# Varying an antibody against a DUF3168 protein

Our target is a DUF3168 domain-containing protein from Lachnospiraceae.

Target sequence: MKTAEQAIHDCLWKYLAAKLPVYESRPMKDVGYPFGDFEDFSTGYLATKGRALPQITVNLNIWDKHEKRSNVSAICSHLMDYARGLEKAYGYEVSLRISDSTFTINEDRTVTPSIWRGMVSLVFDIL

Starting antibody Fv, numbered sequentially along each chain: VH: QITLKESGPTLVKPTQTLTLTCSFSGFSASDYNFVVGWIRQPPGKALEWLALINSYDTKQHTTSLKTRLTISKDTSKNQVVLTMTNMDPVDTATYYCARLFISEVTGSTTIDIWGQGTTVTVSS VL: ELVLTQPPSVSAAPGQKVTISCSGSSSSLGDYDISWYQQLPGTAPKLLIYDDDERPSGIPDRFSGSKSGTSATLGITGLQTGDEADYYCGTFDYRKMVYVFGGGTELTVL

Co-folded model of the target and the binder:
């Protein structure tokens, strides 16, 4: 049986991997564009009356070429829409905490030509 | 109503390049969930996956044919184009284009609508 | 590499039930969503079952799908002569972003 963190990971992975290559961590070699990678997952707990509810934070990246900023924006926006609509993950009831979830698009100038990075942070409450 | 239709030459000589066009209606190449793929079937043989293209311009090709295949889309014309280089008699097959559906709930990927297919013969 | 294996042929009489198996090369089909496609003679394939056991609109309930561990099964009850066709299982390989088909099963209705 999956943990809540693994359940969220597997849903996001399956969604993204249907649309672009996805990796558990940023590849060390050129794999072409677009692609995504996961950075980290963390589990926190929200205490309520007589119980602690898990809260899962996911950080991941979407990468594309210098001329493809709009593609990064679109992929990140669509991922937010998927996450917002996600109600079940492998038997867990989940809800995206939209107020704590964000994405930011940054230019990575450590390579030439530069590339775009969509930094996505998602916070899920486990119900 | 969703339809896809393949067009292109029915006869190709060995070493020539095959170009096939998939024209579709009832959905748009500009849709965010757009995915179209190509499949072939040699006479009397099994289905063989070739390639896909999606709304993000992600392209993937079957590994065995990766160096011979090119896939592209023309969003304004609602078309997807497959090019296959260095044709050989073993490439004789019926070629299908198809729509893939990705579930917004589960993320599962399925081929939900097939074109009728076009038969390509490679003969000297 | 994921490989899906099907028997090359099966047969049964009209009115009977038949099953067609689809076995994965990996120990787990649990991470894959299995679809089934029907190809009538001289026609393009048609989606019959998706997500292991779901039927698209218009597919009669005498067609069913199931999945257990390392294999998936298509069941056809109340067999009709019009069911004579080739049947393919398939799934999307998320690691390679390619679709994988089984080798196909020829169903003969005797």
């Amino acid at each position: 049986m999956k943990t809540a963190e693994q359940a969220i990971h597997d849903c996001l992975w399956k969604y993204l991997a249907a649309k672009l290559p996805v990796y558990e961590s940023r590849p060390m070699k050129d794999v072409g564009y677009p692609f995504g990678d996961f950075e980290d997952f963390s589990t926190g707990y929200l205490a309520t009356k007589g119980r602690a509810l898990p809260q899962i934070t996911v950080n991941l990246n979407i990468w594309d070429k210098h001329e493809k900023r709009s593609n990064v924006s679109a992929i990140c926006s669509h991922l937010m829409d998927y996450a917002r609509g996600l109600e079940k993950a492998y038997g867990y009831e989940v809800s995206l905490r939209i107020s704590d979830s964000t994405f930011t698009i940054n230019e990575d100038r450590t390579v030439t030509p530069s590339i775009w990075r969509g930094m996505v942070s998602l916070v899920f409450d486990i119900l | 109503q969703i339809t896809l239709k393949e067009s292109g030459p029915t006869l190709v000589k060995p070493t020539q390049t095959l170009t096939l066009t998939c024209s579709f209606s009832g959905f748009s190449a500009s849709d965010y969930n757009f995915v179209v793929g190509w499949i072939r079937q040699p006479p009397g043989k099994a289905l063989e996956w070739l390639a896909l293209i999606n709304s993000y311009d992600t392209k993937q090709h079957t590994t065995s044919l990766k160096t011979r295949l090119t896939i592209s889309k023309d969003t304004s014309k609602n078309q997807v184009v497959l090019t296959m280089t260095n044709m050989d008699p073993v490439d004789t097959a019926t070629y299908y284009c198809a729509r893939l559906f990705i579930s917004e709930v589960t993320g599962s990927t399925t081929i939900d609508i097939w074109g009728q297919g076009t038969t390509v013969t490679v003969s000297s | 590499e994921l490989v899906l294996t099907q028997p090359p042929s099966v047969s049964a009489a009209p009115g009977q039930k038949v099953t067609i198996s689809c076995s994965g090369s990996s120990s787990s089909l649990g991470d894959y969503d299995i679809s089934w496609y029907q190809q009538l003679p001289g026609t393009a394939p048609k989606l019959l079952i998706y997500d292991d056991d779901e039927r698209p609109s218009g597919i009669p309930d005498r067609f069913s799908g199931s999945k257990s561990g390392t294999s998936a099964t298509l069941g056809i009850t109340g067999l009709q002569t019009g069911d004579e066709a080739d049947y393919y299982c398939g799934t999307f390989d998320y690691r390679k972003m390619v679709y994988v088909f089984g080798g196909g099963t020829e169903l003969t209705v005797l």

The structures and binding effects we discuss may be plausible, but all are computed rather than measured.

## 1. Heavy-chain E104F and light-chain Y94I

We begin with heavy-chain E104F in CDR-H3 and light-chain Y94I in CDR-L3, and the modelled interaction gets much weaker. In the parent sequence, Glu104 grazes the target's Tyr15 and Tyr82, while Tyr94 rests against its Lys14 and Ala17. The mutant cannot be placed reliably on the target, so contacts cannot tell us which replacement is responsible.

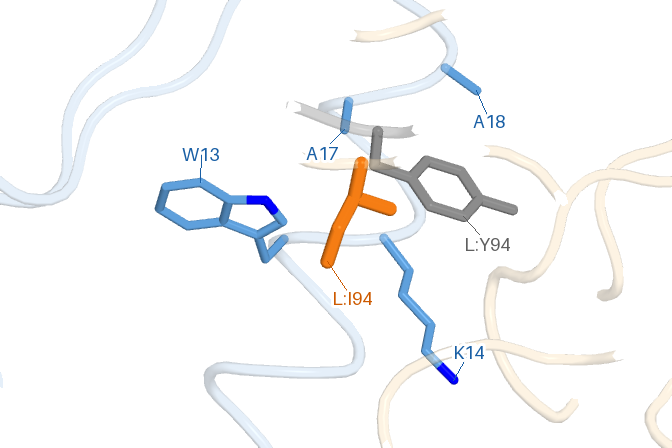
Light-chain Y94I, with the old side chain gray, the new one orange, and target Trp13, Lys14, Ala17 and Ala18 blue. In every panel, a dashed line is a polar contact in that particular model; the description keeps to bonds found in a majority of the models.

## 2. Light-chain M97R

With light-chain M97R, in CDR-L3, the modelled interaction gets stronger. Methionine lies against target Ala18, Lys19 and Leu20, where a helix runs into a loop. Arginine lies along Ala17, Leu20 and Pro21, and hydrogen-bonds to the backbone of Ala17 and Leu20. Helix ends often expose carbonyl oxygens, which probably suits a long hydrogen-bond donor. This mutant becomes the parent sequence.

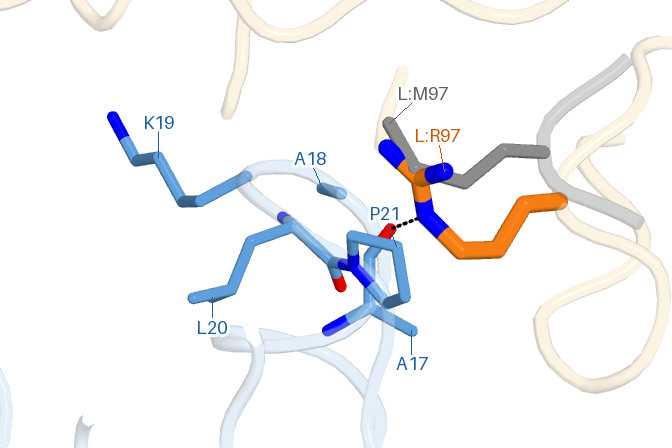
Light-chain M97R beside the target stretch from Ala17 to Pro21.

## 3. Heavy-chain Y56Q

Next, heavy-chain Y56Q in CDR-H2 strengthens the modelled interaction. Tyrosine touches target Lys19, Asn71, Ile75 and His78, hydrogen-bonding to the last. Glutamine instead meets Pro34 and hydrogen-bonds to Asn71. Meanwhile, heavy-chain Tyr32 gains contact with target Lys19 and Ile75, and heavy-chain Asn54 bonds to the backbone of target Ala18, so the smaller residue may help by letting its neighbours settle. We carry it forward.

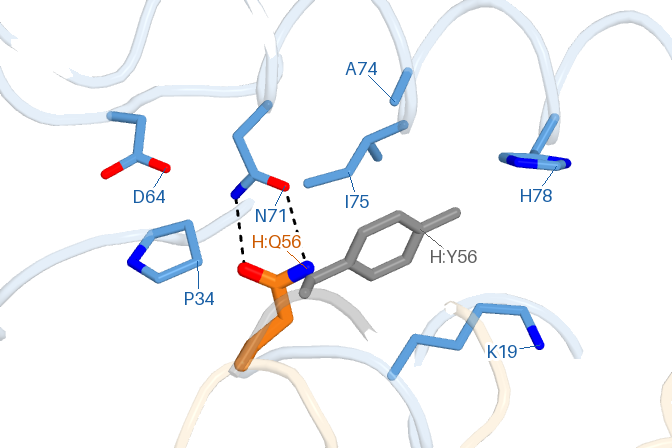
Heavy-chain Y56Q among target Lys19, Pro34, Asn71, Ile75 and His78.

## 4. Heavy-chain G107F

Heavy-chain G107F, in CDR-H3, makes the modelled interaction far weaker. Glycine only skims target Lys14, Tyr15 and Tyr82. Phenylalanine leans on both tyrosines, but the contacts just gained by heavy-chain Tyr32 and Asn54 disappear. Perhaps the ring displaces the antibody, or the loop needs glycine's flexibility. We keep glycine.

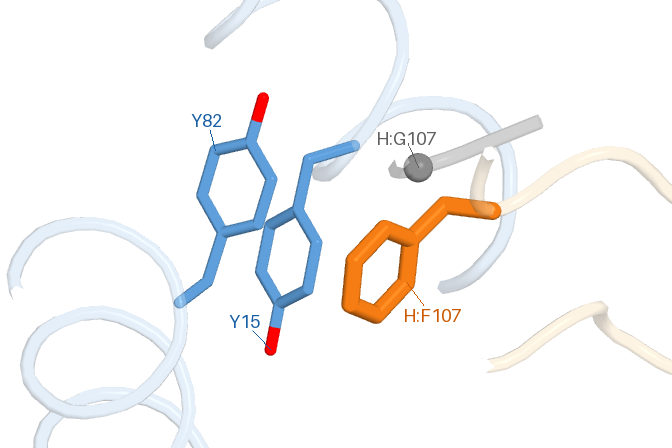
Heavy-chain G107F with target Tyr15 and Tyr82.

## 5. Heavy-chain Y32S and light-chain Y94K

Now pair heavy-chain Y32S, in CDR-H1, with light-chain Y94K. The modelled interaction gets much weaker, and neither stays. Tyr32 contacts target Lys19, Ile75 and His78, whereas serine scarcely reaches His78. Light-chain Lys94 keeps the backbone hydrogen bond to target Trp13 and touches Trp13 and Lys14, but loses Ala17. A positive charge beside that target lysine may be unwelcome, though this mutant cannot separate the two effects.

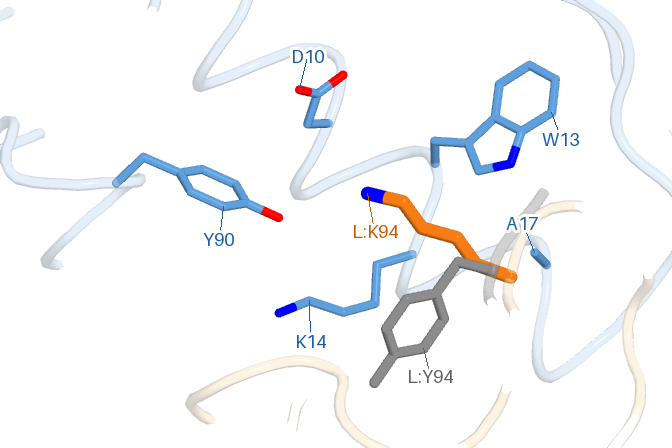
Light-chain Y94K near target Trp13, Lys14 and Ala17.

## 6. Heavy-chain Y32S

What about heavy-chain Y32S alone? The modelled interaction gets weaker, so the parent sequence stands. Serine touches target His78 and makes a backbone hydrogen bond with Lys19, apparently too little to replace the ring's contact with Lys19 and Ile75. The drop is smaller than for the double mutant, suggesting that light-chain Y94K adds harm there.

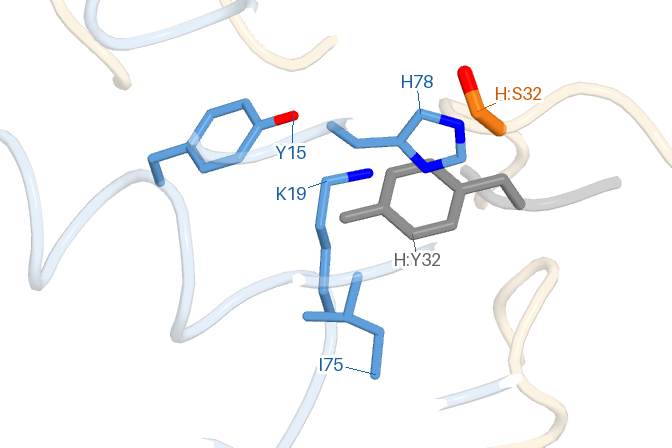
Heavy-chain Y32S with target Lys19, Ile75 and His78.

## 7. Light-chain Y94F

Light-chain Y94F removes just a hydroxyl, and the modelled interaction gets stronger. The backbone hydrogen bond to target Trp13 survives, while the ring's contacts shift from Lys14 and Ala17 to Trp13 and Lys14. A less polar ring plausibly fits better against tryptophan and lysine's hydrocarbon stem. Elsewhere, light-chain Asp31 gains a backbone hydrogen bond with target Tyr90, although light-chain Arg95 loses its contact with target Trp13 and its salt bridge to Glu24. Phe94 joins the parent sequence.

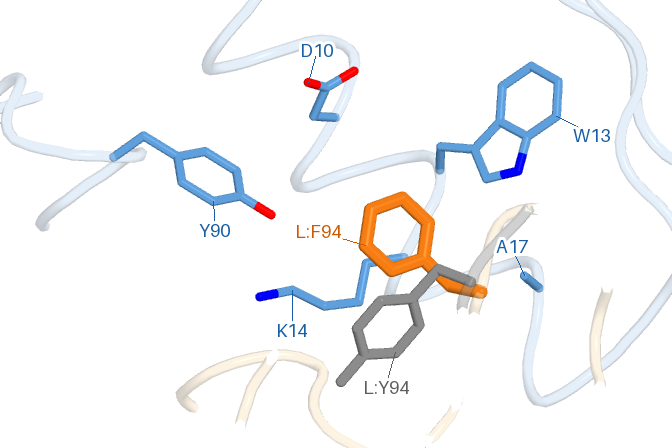
Light-chain Y94F beside target Trp13, Lys14, Ala17 and Tyr90.

## 8. Heavy-chain Y32D and Q56Y

Combining heavy-chain Y32D and Q56Y gives a stronger modelled interaction. Aspartate gives up tyrosine's contact with target Ala74 and Ile75, but forms a salt bridge with Lys19 and a hydrogen bond to His78. The restored Tyr56 retains glutamine's contacts with target Asn71 and Ile75 and adds Lys19 and Ala74.

Remember that glutamine is preferred at 56 when 32 is tyrosine. Perhaps this patch accommodates one ring better than two, but we have no mutant with Y32D alone for comparison. We keep both replacements.

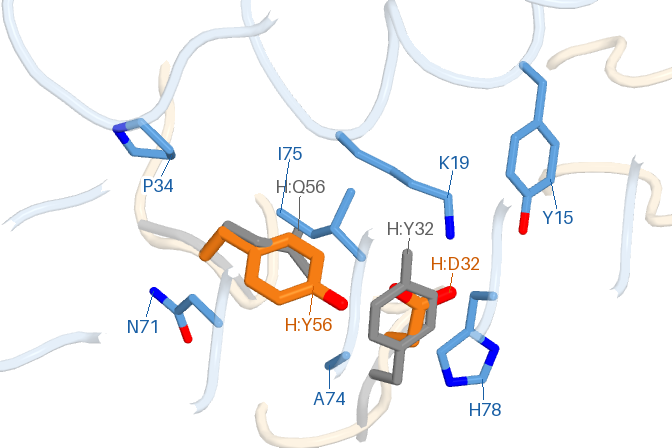
Heavy-chain Y32D and Q56Y around target Lys19, Asn71, Ala74, Ile75 and His78.

## 9. Heavy-chain D32S and N54T

Under heavy-chain D32S and N54T, the modelled interaction weakens. Ser32 makes a backbone hydrogen bond with target Lys19, but loses the salt bridge and the hydrogen bond to His78. In CDR-H2, Asn54 bonds to the target backbone at Ala18 and Lys19, while threonine bonds only at Lys19. Either loss could matter, and we adopt neither replacement.

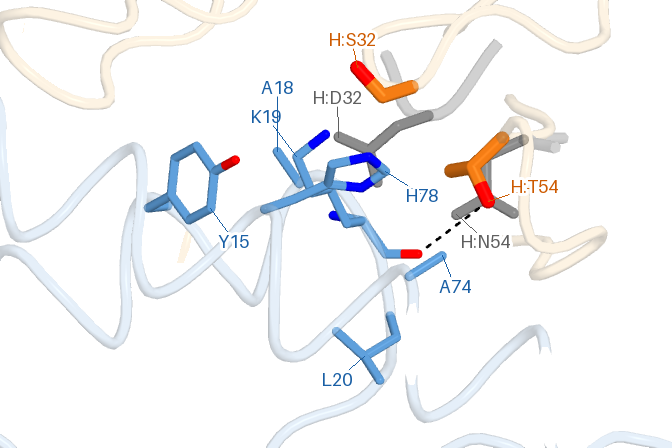
Heavy-chain D32S and N54T with target Ala18, Lys19 and His78.

## 10. Heavy-chain E104D

Heavy-chain E104D leaves the modelled interaction about the same. Both acids hydrogen-bond to target Tyr15, and only the longer glutamate also nestles against it. That extra contact seems to count for little. The parent sequence retains glutamate.

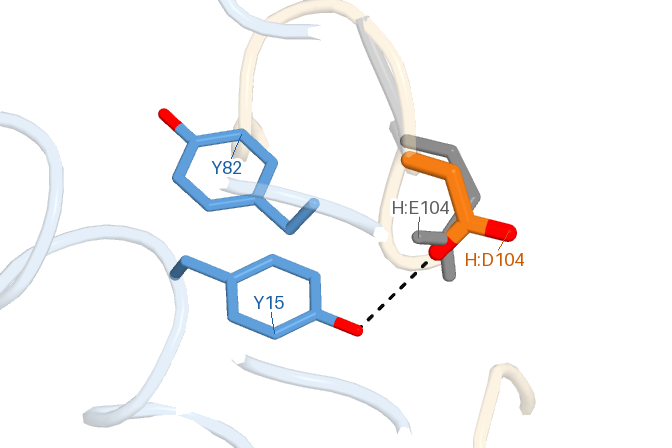
Heavy-chain E104D near target Tyr15 and Tyr82.

## 11. Light-chain F94L

With light-chain F94L, the modelled interaction becomes far weaker. Leucine still touches target Lys14, but loses both the packing and the backbone hydrogen bond with Trp13. Heavy-chain Asn54 and Thr58 lose contacts too. We can infer that hydrophobicity alone is insufficient and a flat ring matters, so phenylalanine stays.

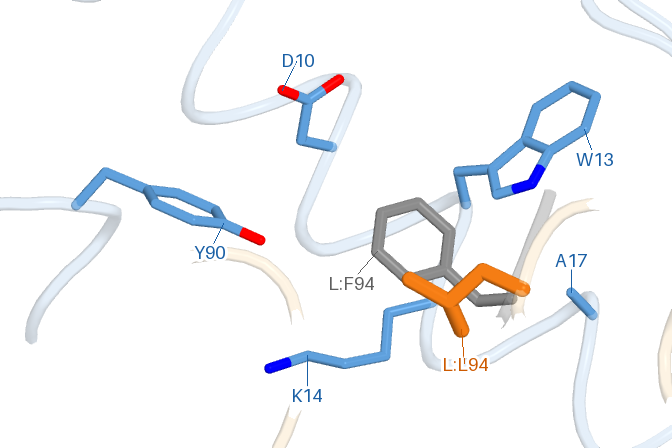
Light-chain F94L alongside target Trp13 and Lys14.

## 12. Heavy-chain S103D and light-chain R97L

Take heavy-chain S103D, in CDR-H3, with light-chain R97L: the modelled interaction gets much weaker. Ser103 brushes target Tyr15 and Tyr82, and aspartate finds no lasting partner. Leu97 still meets target Ala17 and Pro21, but cannot supply arginine's hydrogen bonds. The salt bridge from heavy-chain Asp32 to target Lys19 also goes, though heavy-chain Glu104 gains one. Losing arginine's bonds is a plausible cause, but it is not isolated here. We discard both.

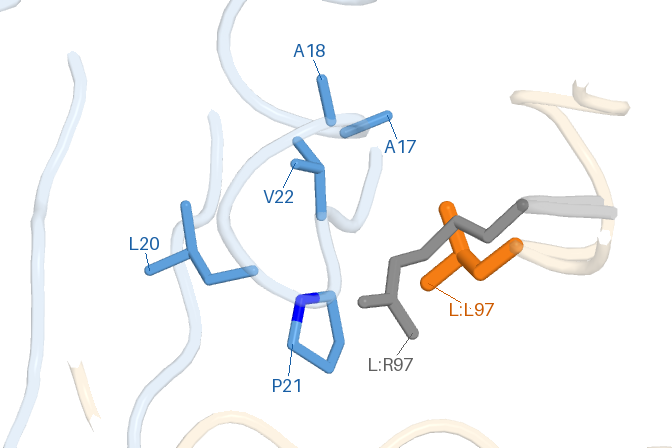
Light-chain R97L with target Ala17, Leu20 and Pro21.

## 13. Heavy-chain D32S and light-chain F94W

After heavy-chain D32S and light-chain F94W, the modelled interaction is essentially unchanged. Serine loses the salt bridge to target Lys19, but makes a backbone hydrogen bond with it and still bonds to His78. Tryptophan preserves phenylalanine's contacts and extends to target Asp10. A gain may offset a loss, or both may be nearly neutral. We stay with the parent sequence.

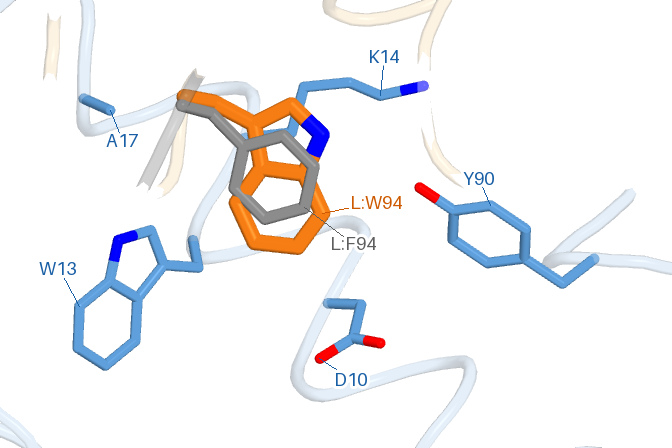
Light-chain F94W beside target Asp10, Trp13 and Lys14.

## 14. Heavy-chain V35Y and S108D

Heavy-chain V35Y in CDR-H1 and S108D in CDR-H3 together weaken the modelled interaction. Valine hardly reaches target Ala18, whereas tyrosine hydrogen-bonds to Lys19. Position 108 only grazes target Lys14 either way. Notice that heavy-chain Asp32 loses its salt bridge to target Lys19, so the tyrosine may compete for that lysine, although Asp108 could also contribute. Neither is kept.

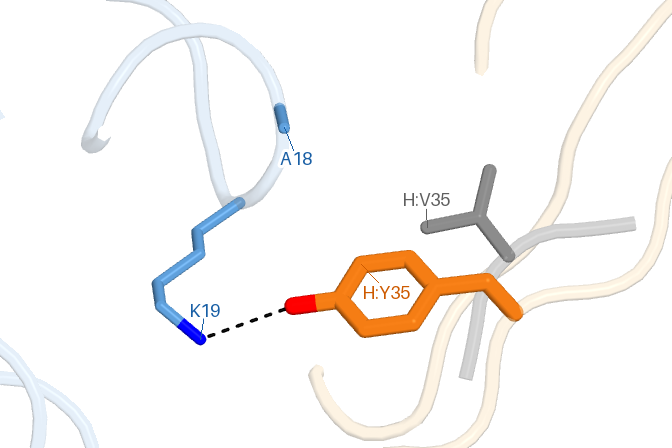
Heavy-chain V35Y with target Ala18 and Lys19.

## What this target wants

Our best design is mutant 8, carrying heavy-chain Y32D and light-chain Y94F and M97R. Its modelled interaction is much stronger than the starting antibody's, and its interface is predicted with confidence.

Final sequence: VH: QITLKESGPTLVKPTQTLTLTCSFSGFSASDDNFVVGWIRQPPGKALEWLALINSYDTKQHTTSLKTRLTISKDTSKNQVVLTMTNMDPVDTATYYCARLFISEVTGSTTIDIWGQGTTVTVSS VL: ELVLTQPPSVSAAPGQKVTISCSGSSSSLGDYDISWYQQLPGTAPKLLIYDDDERPSGIPDRFSGSKSGTSATLGITGLQTGDEADYYCGTFDFRKRVYVFGGGTELTVL

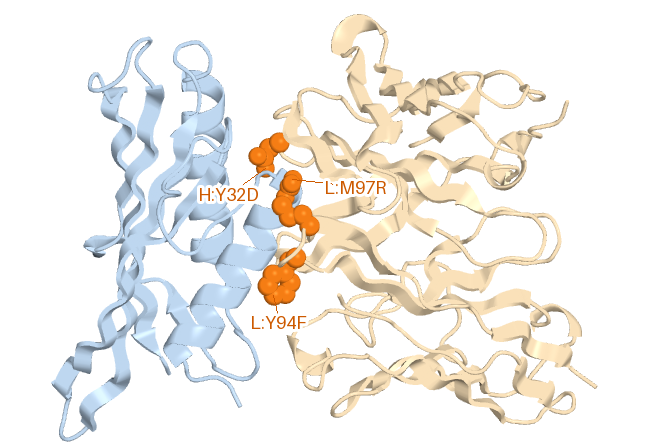
The whole final complex, with the target pale blue, the antibody pale orange, and side chains that differ from the start as orange spheres.

On the light chain, the predictions favor an aromatic ring at 94 against target Trp13 and Lys14, with phenylalanine ahead of tyrosine and tryptophan a possibility. At 97 they favor arginine, donating hydrogen bonds to the target backbone at Ala17 and Leu20.

On the heavy chain, they favor Asp32 paired with Tyr56: an acid for target Lys19 and His78, and a ring over its Asn71, Ala74 and Ile75. Heavy-chain Asn54 and Thr58 add polar contacts to the target backbone around Lys19, and either acid serves at 104.

The predictions argue against leucine at light-chain 94, and probably isoleucine or lysine, and against a bulky ring at heavy-chain 107. They also caution us against serine at heavy-chain 32, and against new contacts that come at the expense of the network around target Lys19.